Antibody recognition of a DUF2845 domain-containing protein

The site on this DUF2845 domain-containing protein posed a problem of mixed chemistry. Its strands displayed carboxylates and arginines among aromatic rings, while a loop offered leucines. An antibody Fv had to cover the nonpolar surfaces without stranding the charges between them.

Target sequence: MNRLLMQLTALGTAAGMALLCTHLHAAMRCAGGLIDEGDSMDQVMQQCGEPDQRETTPQYIEADGFPAEGSVNEEDWVYGPDNGMYRYLHFIDGKLVRLRSQRN

Starting Fv: VH: QVQLVESGGGLIQPGGSLRLSCAASGFTFSIYDMSWVRQAPGKGLEWVSVIDIFGNTQYADSVKGRFTISRDNSKNTLYLQMNSLRAEDTAVYYCARLVLGSNSSAYWGQGTLVTVSS VL: QSALTQPPSASGSPGQSVTISCTGTSSNIGASDDVSWYQQHPGKAPKLMIYEVSLRPSGVPDRFSGSKSGNTASLTVSGLQAEDEADYYCSSVDVSTPSVVFGGGTKLTVL

The predicted pose of the binder on its target:
């Protein structure tokens, strides 16, 4: 159920909003097409290319060789600036779970 | 490993000033928004301030005009300049790294105590 | 007075479920999905348990879940364990001020 995505897409970008309220959820247009929450890292890489900044937090593996309970692979990607726009992508286990944008 | 280490706390008289520092390591400092959150002894959490990657800031009303958040990305350090300190500013001050593109505090330091007392 | 209202205490026996409420207004929880929950053991820094209403950061077991409806957010802890005994704080962006606000905290006791 993705009611928030429908609502944010309808609202569009709210230029000039205060710091705490400027992160908007909307599909991201890249040269290769649109990407949105649920897309894989490989799909985003293929459609948008390399992020300008990338931070990886690997899954925590215990001494028994299994992932610690609740441990996941996390990736944080930043695209931009593109005409003043920055895009923030948060991936959990290779799936895009949050896509936010901010204009300075 | 993400690490945040606060310093600069101590005992100060009302009207005094202190500057807190938060040394960050284990991640790309320049892409994350950063925050200060405080906790008075025996009390709950209180948001103090946030700074984004562009240097834009916001403050709690209780500290606005007295506190200044800043960052130096070349030193991987977050700062809080606290002026005109009051007894009600007595708290443990935590540095936090926010979730990317969010105002949720994902990683916390262990805090530094500021005591404002005559 | 905290901007978000939590019960001051909650309790349950090992293996049971407990839900902690966090009631705000149409300017915070009702307006924003930037809602989070923090666990704090005595003498320790807070730990993020839930963000964006319902997402879990790495290292948080799936027996912790979050939701919201209207102006009320909820944290549910299932399969209670002794180490879940801690203080729990909710937080939200408030778009009207703008600021970040916290609840007053809930002390969870495991009986």

All structures and binding outcomes described here came from computation, and none from measurement. The prefixes H: and L: mark the antibody's heavy and light chains, each numbered sequentially; unprefixed residues belong to the target.

1. The first mutant combined H:G101P with L:D33S. The glycine, in CDR-H3, had hydrogen-bonded to R98 through its backbone, and the aspartate had no lasting contact. This variant was predicted to bind far worse than the starting design. No reliable pose emerged. Proline's ring may have distorted the loop, although the two substitutions were not tested separately.

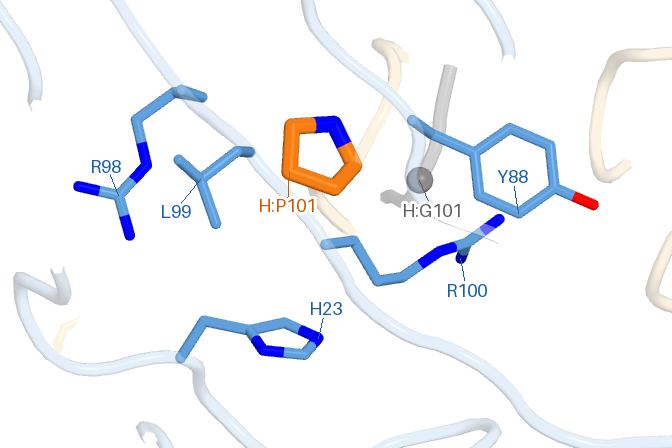
H:G101P near Y88, R98 and R100, with the old side chain gray, the new one orange and target residues blue. The close-ups each come from a single predicted structure, whose polar contacts are dashed; the text goes by what most predictions agree on, which may be fewer bonds.

2. H:F54Y was paired with H:Y107F. The CDR-H2 phenylalanine had lain against Y86, Q102 and N104, while the tyrosine only grazed T57. Relative to the starting design, the pair greatly weakened the predicted association. The complex could not be modelled with confidence, so no contacts explained why adding one hydroxyl and removing another cost so much.

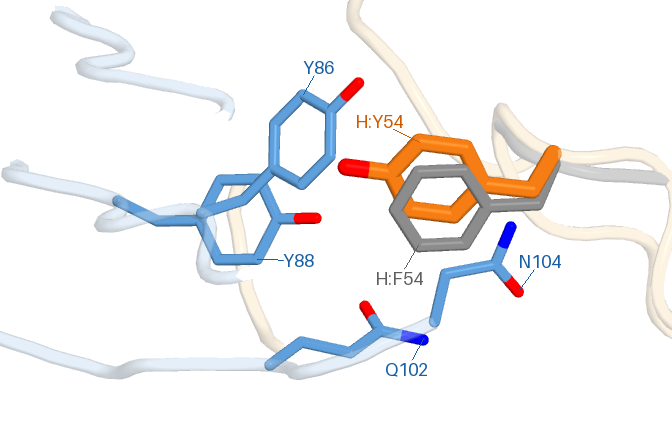
H:F54Y laid onto the earlier design's pose, beside Y86, Q102 and N104.

3. H:F54R alone replaced the ring resting on Y86, Q102 and N104. Predicted affinity was reduced. Of those three partners, arginine kept only N104, suggesting that a flexible, charged chain covered this patch less well than a flat, nonpolar ring.

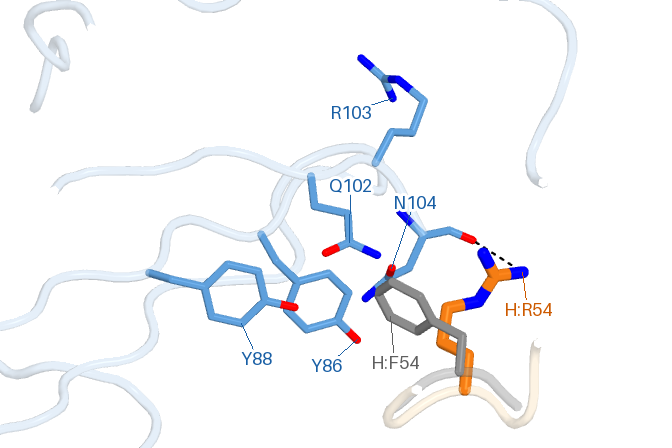
H:F54R with Y86, Q102 and N104.

4. H:S102R enlarged a CDR-H3 serine that had just brushed R98. The antibody was now expected to bind much less readily, and no dependable pose was found. Crowding, or repulsion from R98 and R100, was a plausible cause.

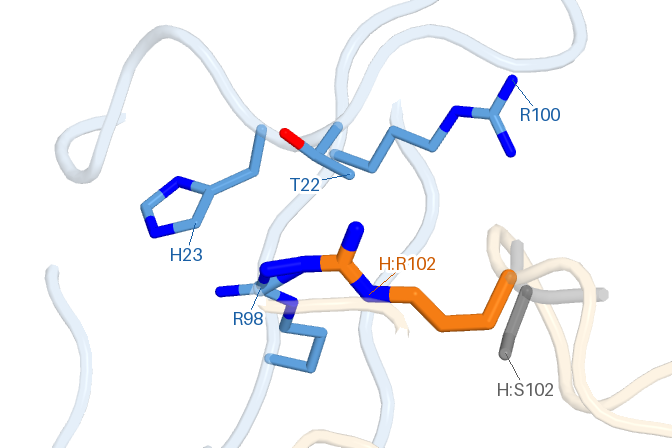
H:S102R near R98 and R100.

5. L:L55Y changed a CDR-L2 leucine that had leaned on R98. The mutant was predicted to bind about as tightly as the starting design. Tyrosine packed against V97 and hydrogen-bonded to its backbone, apparently trading one contact for another of similar worth. The substitution was not kept.

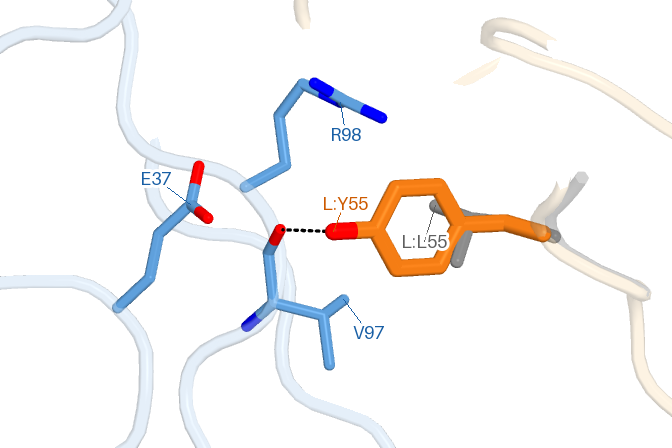
L:L55Y with V97 and R98.

6. H:G101I was combined with L:V100I. The glycine had offered only its backbone bond to R98, and the CDR-L3 valine had touched L20. Once both were introduced, the modelled interaction strengthened, and this mutant became the best design so far. H:I101 packed against Y88, H90, R98 and R100, while L:I100 stayed on L20. Nearby, the H:L100 backbone switched its bond from R98 to R100, and H:D33 replaced L:E52 as the salt-bridge partner of R100. Filling the space beside the target's rings and arginine stems probably helped, but neither substitution was tested alone.

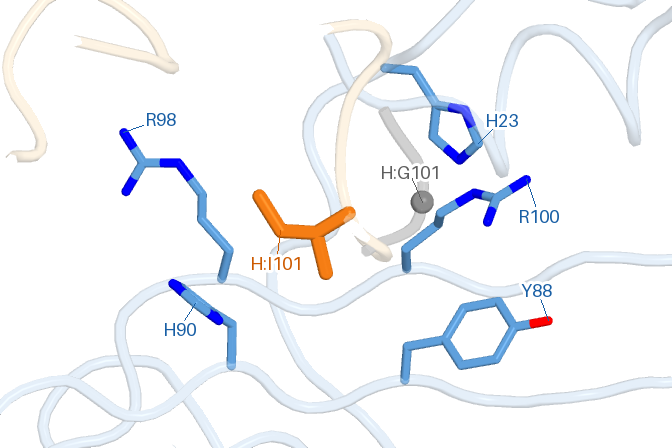
H:G101I among Y88, H90, R98 and R100.

7. H:I101W replaced the isoleucine nestled among Y88, H90, R98 and R100. The variant was predicted to bind far worse than mutant 6. The pose shifted, tryptophan retained only R100, and the H:D33 salt bridge disappeared. The indole was probably too bulky for the space.

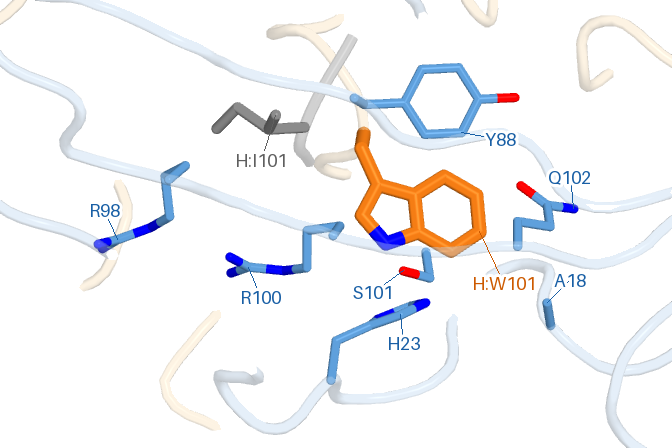
H:I101W with Y88, R98 and R100.

8. H:I101L altered the same packed isoleucine, together with L:V95I at a position lacking steady contact. Relative to the best design so far, the pair weakened the computed association. In a shifted pose, leucine touched Y88, R98, L99 and R100 and made a backbone bond to R98, but lost H90. L:I95 only skimmed L20 and T22. Side-chain branching may have mattered at H:101, though the second substitution clouded the comparison.

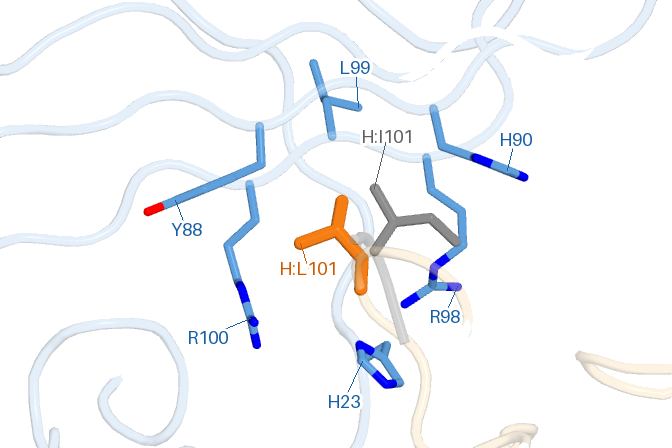
H:I101L with Y88, H90, R98, L99 and R100.

9. H:I101N again replaced the isoleucine, while L:L55F changed a leucine then resting on I92 and R98. Predicted affinity fell sharply. The antibody shifted, and asparagine touched H23 and Y88 and hydrogen-bonded to R98 and Q102, but gave up packing on H90 and both arginines. Phenylalanine made only glancing contacts. The new polar bonds apparently did not repay the packing lost at the two positions.

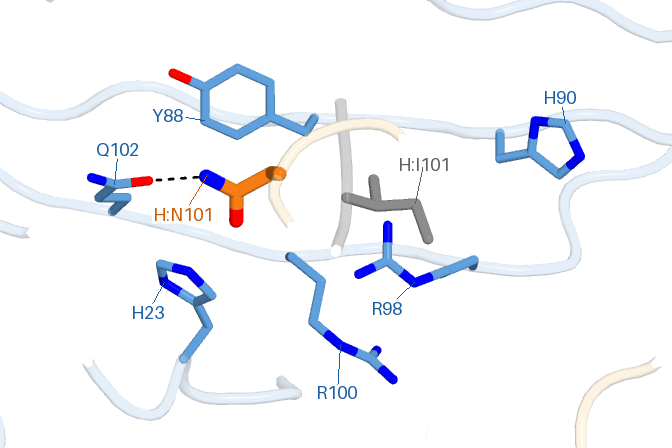
H:I101N with H23, Y88, R98 and Q102.

10. L:Y51R replaced a framework tyrosine that had both packed against H90 and hydrogen-bonded to it. The antibody was now expected to bind far less readily. Arginine kept a hydrogen bond but lost the packing, and the pose moved. The bond alone therefore seemed insufficient without the ring.

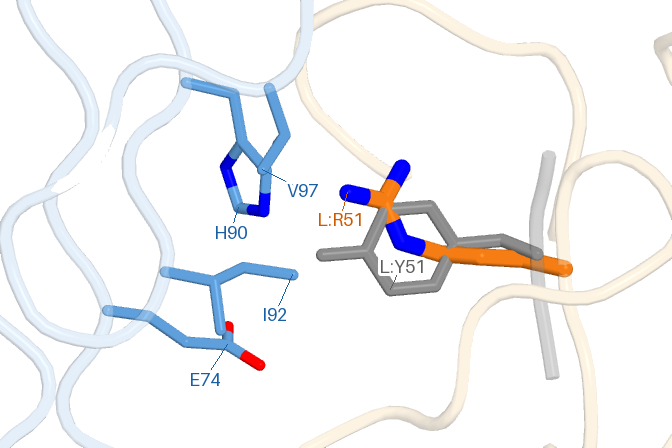
L:Y51R beside H90 and I92.

11. H:F54H accompanied H:L98I. The phenylalanine had covered Y86, Q102, R103 and N104, whereas the leucine had no persistent partner. The mutant was predicted to bind more loosely than the best design so far. In an altered pose, histidine held only Y86 and N104, and H:I98 also lacked steady contact. A smaller, more polar ring may have covered the patch poorly, though an indirect effect of H:L98I remained possible.

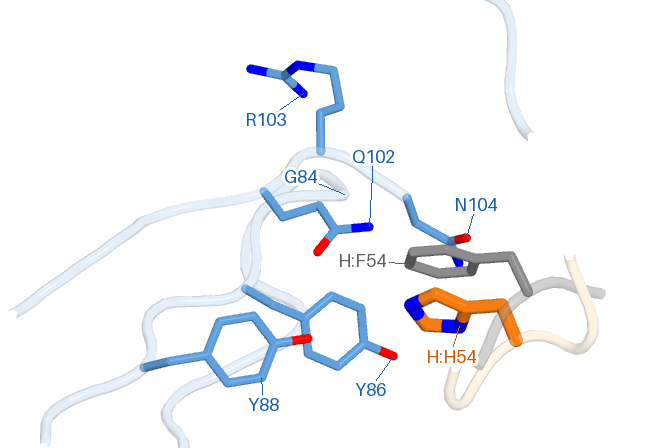
H:F54H with Y86, Q102, R103 and N104.

12. H:D52I changed a CDR-H2 aspartate that lay against L19. With this substitution, the modelled interaction weakened. Isoleucine still touched L19, so that contact did not explain the loss. The aspartate had hydrogen-bonded to Q102 in the starting complex, hinting at a polar role that a hydrocarbon could not fill.

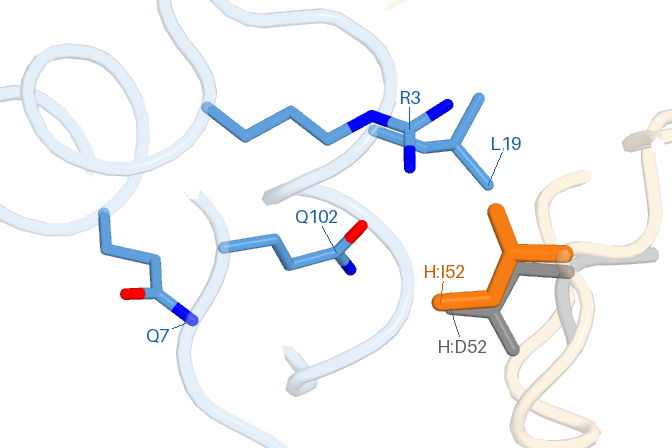
H:D52I near L19 and Q102.

13. H:F54K was paired with H:L100H. The phenylalanine had covered its patch around Y86 and Q102; the CDR-H3 leucine had packed on D76 and Y88, with a backbone bond to R100. The variant was predicted to bind much worse. The pose shifted and lysine touched only Y86, while histidine preserved the leucine's contacts and added a bond to the W77 backbone. Losing the phenyl ring was the likelier cause, given mutant 3, but histidine could have contributed.

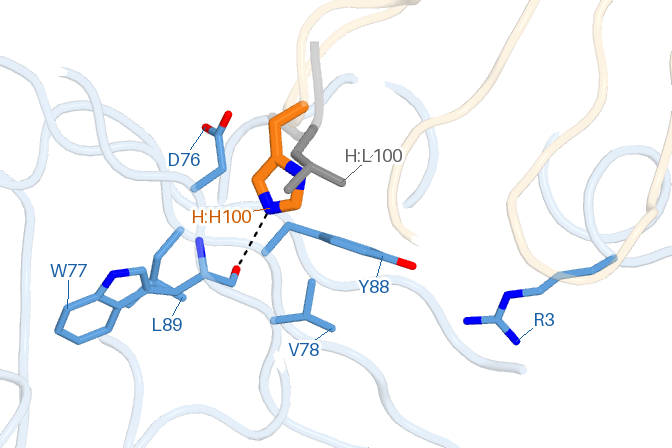
H:L100H with D76, W77 and Y88.

14. L:Y51F was combined with L:S58G. The tyrosine had packed on and bonded to H90; the serine had bonded to the backbones of P58 and V72 and also engaged E74. Relative to the best design so far, the pair weakened the predicted association. The pose changed, phenylalanine merely grazed H90 and I92, and glycine kept only a backbone bond to E74. Removal of either hydroxyl, or both, could have been responsible.

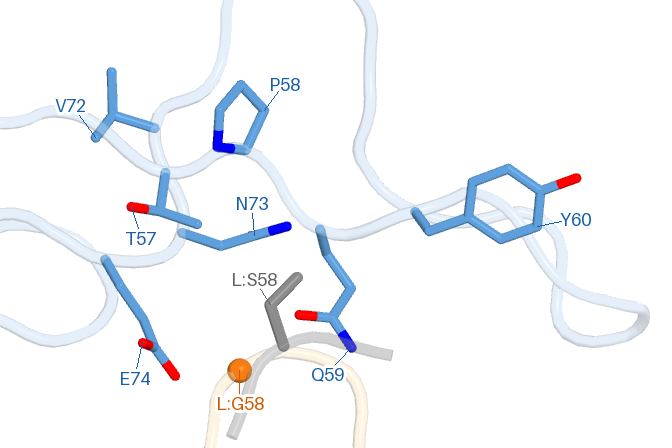
L:S58G with P58, V72 and E74.

15. L:P57K replaced a CDR-L2 proline that had made only faint contact with V72 and E74. Predicted affinity improved greatly over mutant 6, and the substitution was kept. Lysine formed a salt bridge with E74. Neighboring L:G59 and L:P61 regained contacts with G70 and E69, but they had also done so in mutant 12, making the new charge pair the likelier source of the gain.

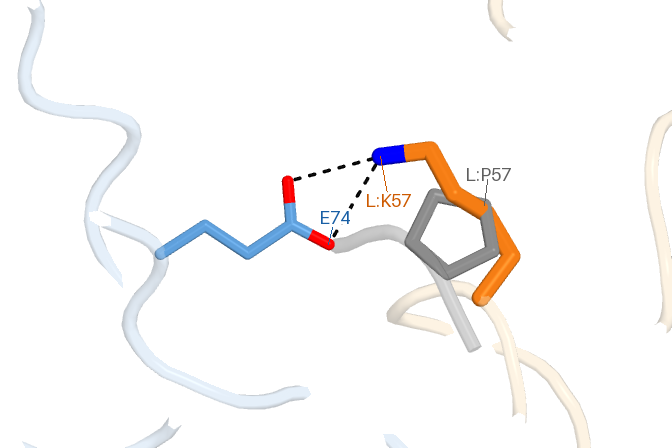
L:P57K beside E74.

Mutant 15 was the best design overall. It carried H:G101I, L:V100I and L:P57K, had a confidently modelled interface, and was predicted to bind far better than the starting Fv.

Final Fv: VH: QVQLVESGGGLIQPGGSLRLSCAASGFTFSIYDMSWVRQAPGKGLEWVSVIDIFGNTQYADSVKGRFTISRDNSKNTLYLQMNSLRAEDTAVYYCARLVLISNSSAYWGQGTLVTVSS VL: QSALTQPPSASGSPGQSVTISCTGTSSNIGASDDVSWYQQHPGKAPKLMIYEVSLRKSGVPDRFSGSKSGNTASLTVSGLQAEDEADYYCSSVDVSTPSIVFGGGTKLTVL

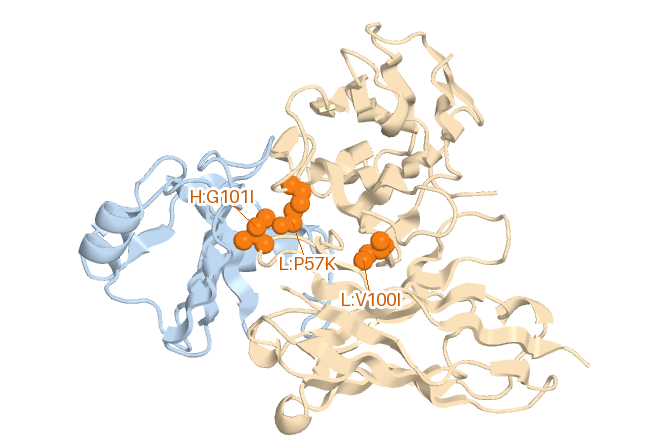
The final complex, with the target pale blue, the antibody pale orange and side chains differing from the start as orange spheres.

For this target, the predictions favored well-fitted packing bordered by matched polar groups. At the center, they preferred isoleucine at H:101 against Y88, H90, R98 and R100, phenylalanine at H:54 over Y86, Q102 and N104, and tyrosine at L:51, offering H90 both a ring and a hydroxyl. Around these, they favored lysine at L:57 opposite E74 and aspartate at H:52 near Q102. The final model also retained L:S58 on V72 and E74, H:T28 on E55, H:Y32 on D76, L:E52 on R98, and nonpolar side chains including L:I100 around L20, although their individual contributions were not isolated.

The predictions argued against oversized side chains at H:101, arginine at H:102 near the target's own arginines, and exchanging packed rings for flexible cations. Added hydrogen bonds did not rescue mutants that lost central packing. Positive charge was favored where it met a target carboxylate and displaced little existing contact.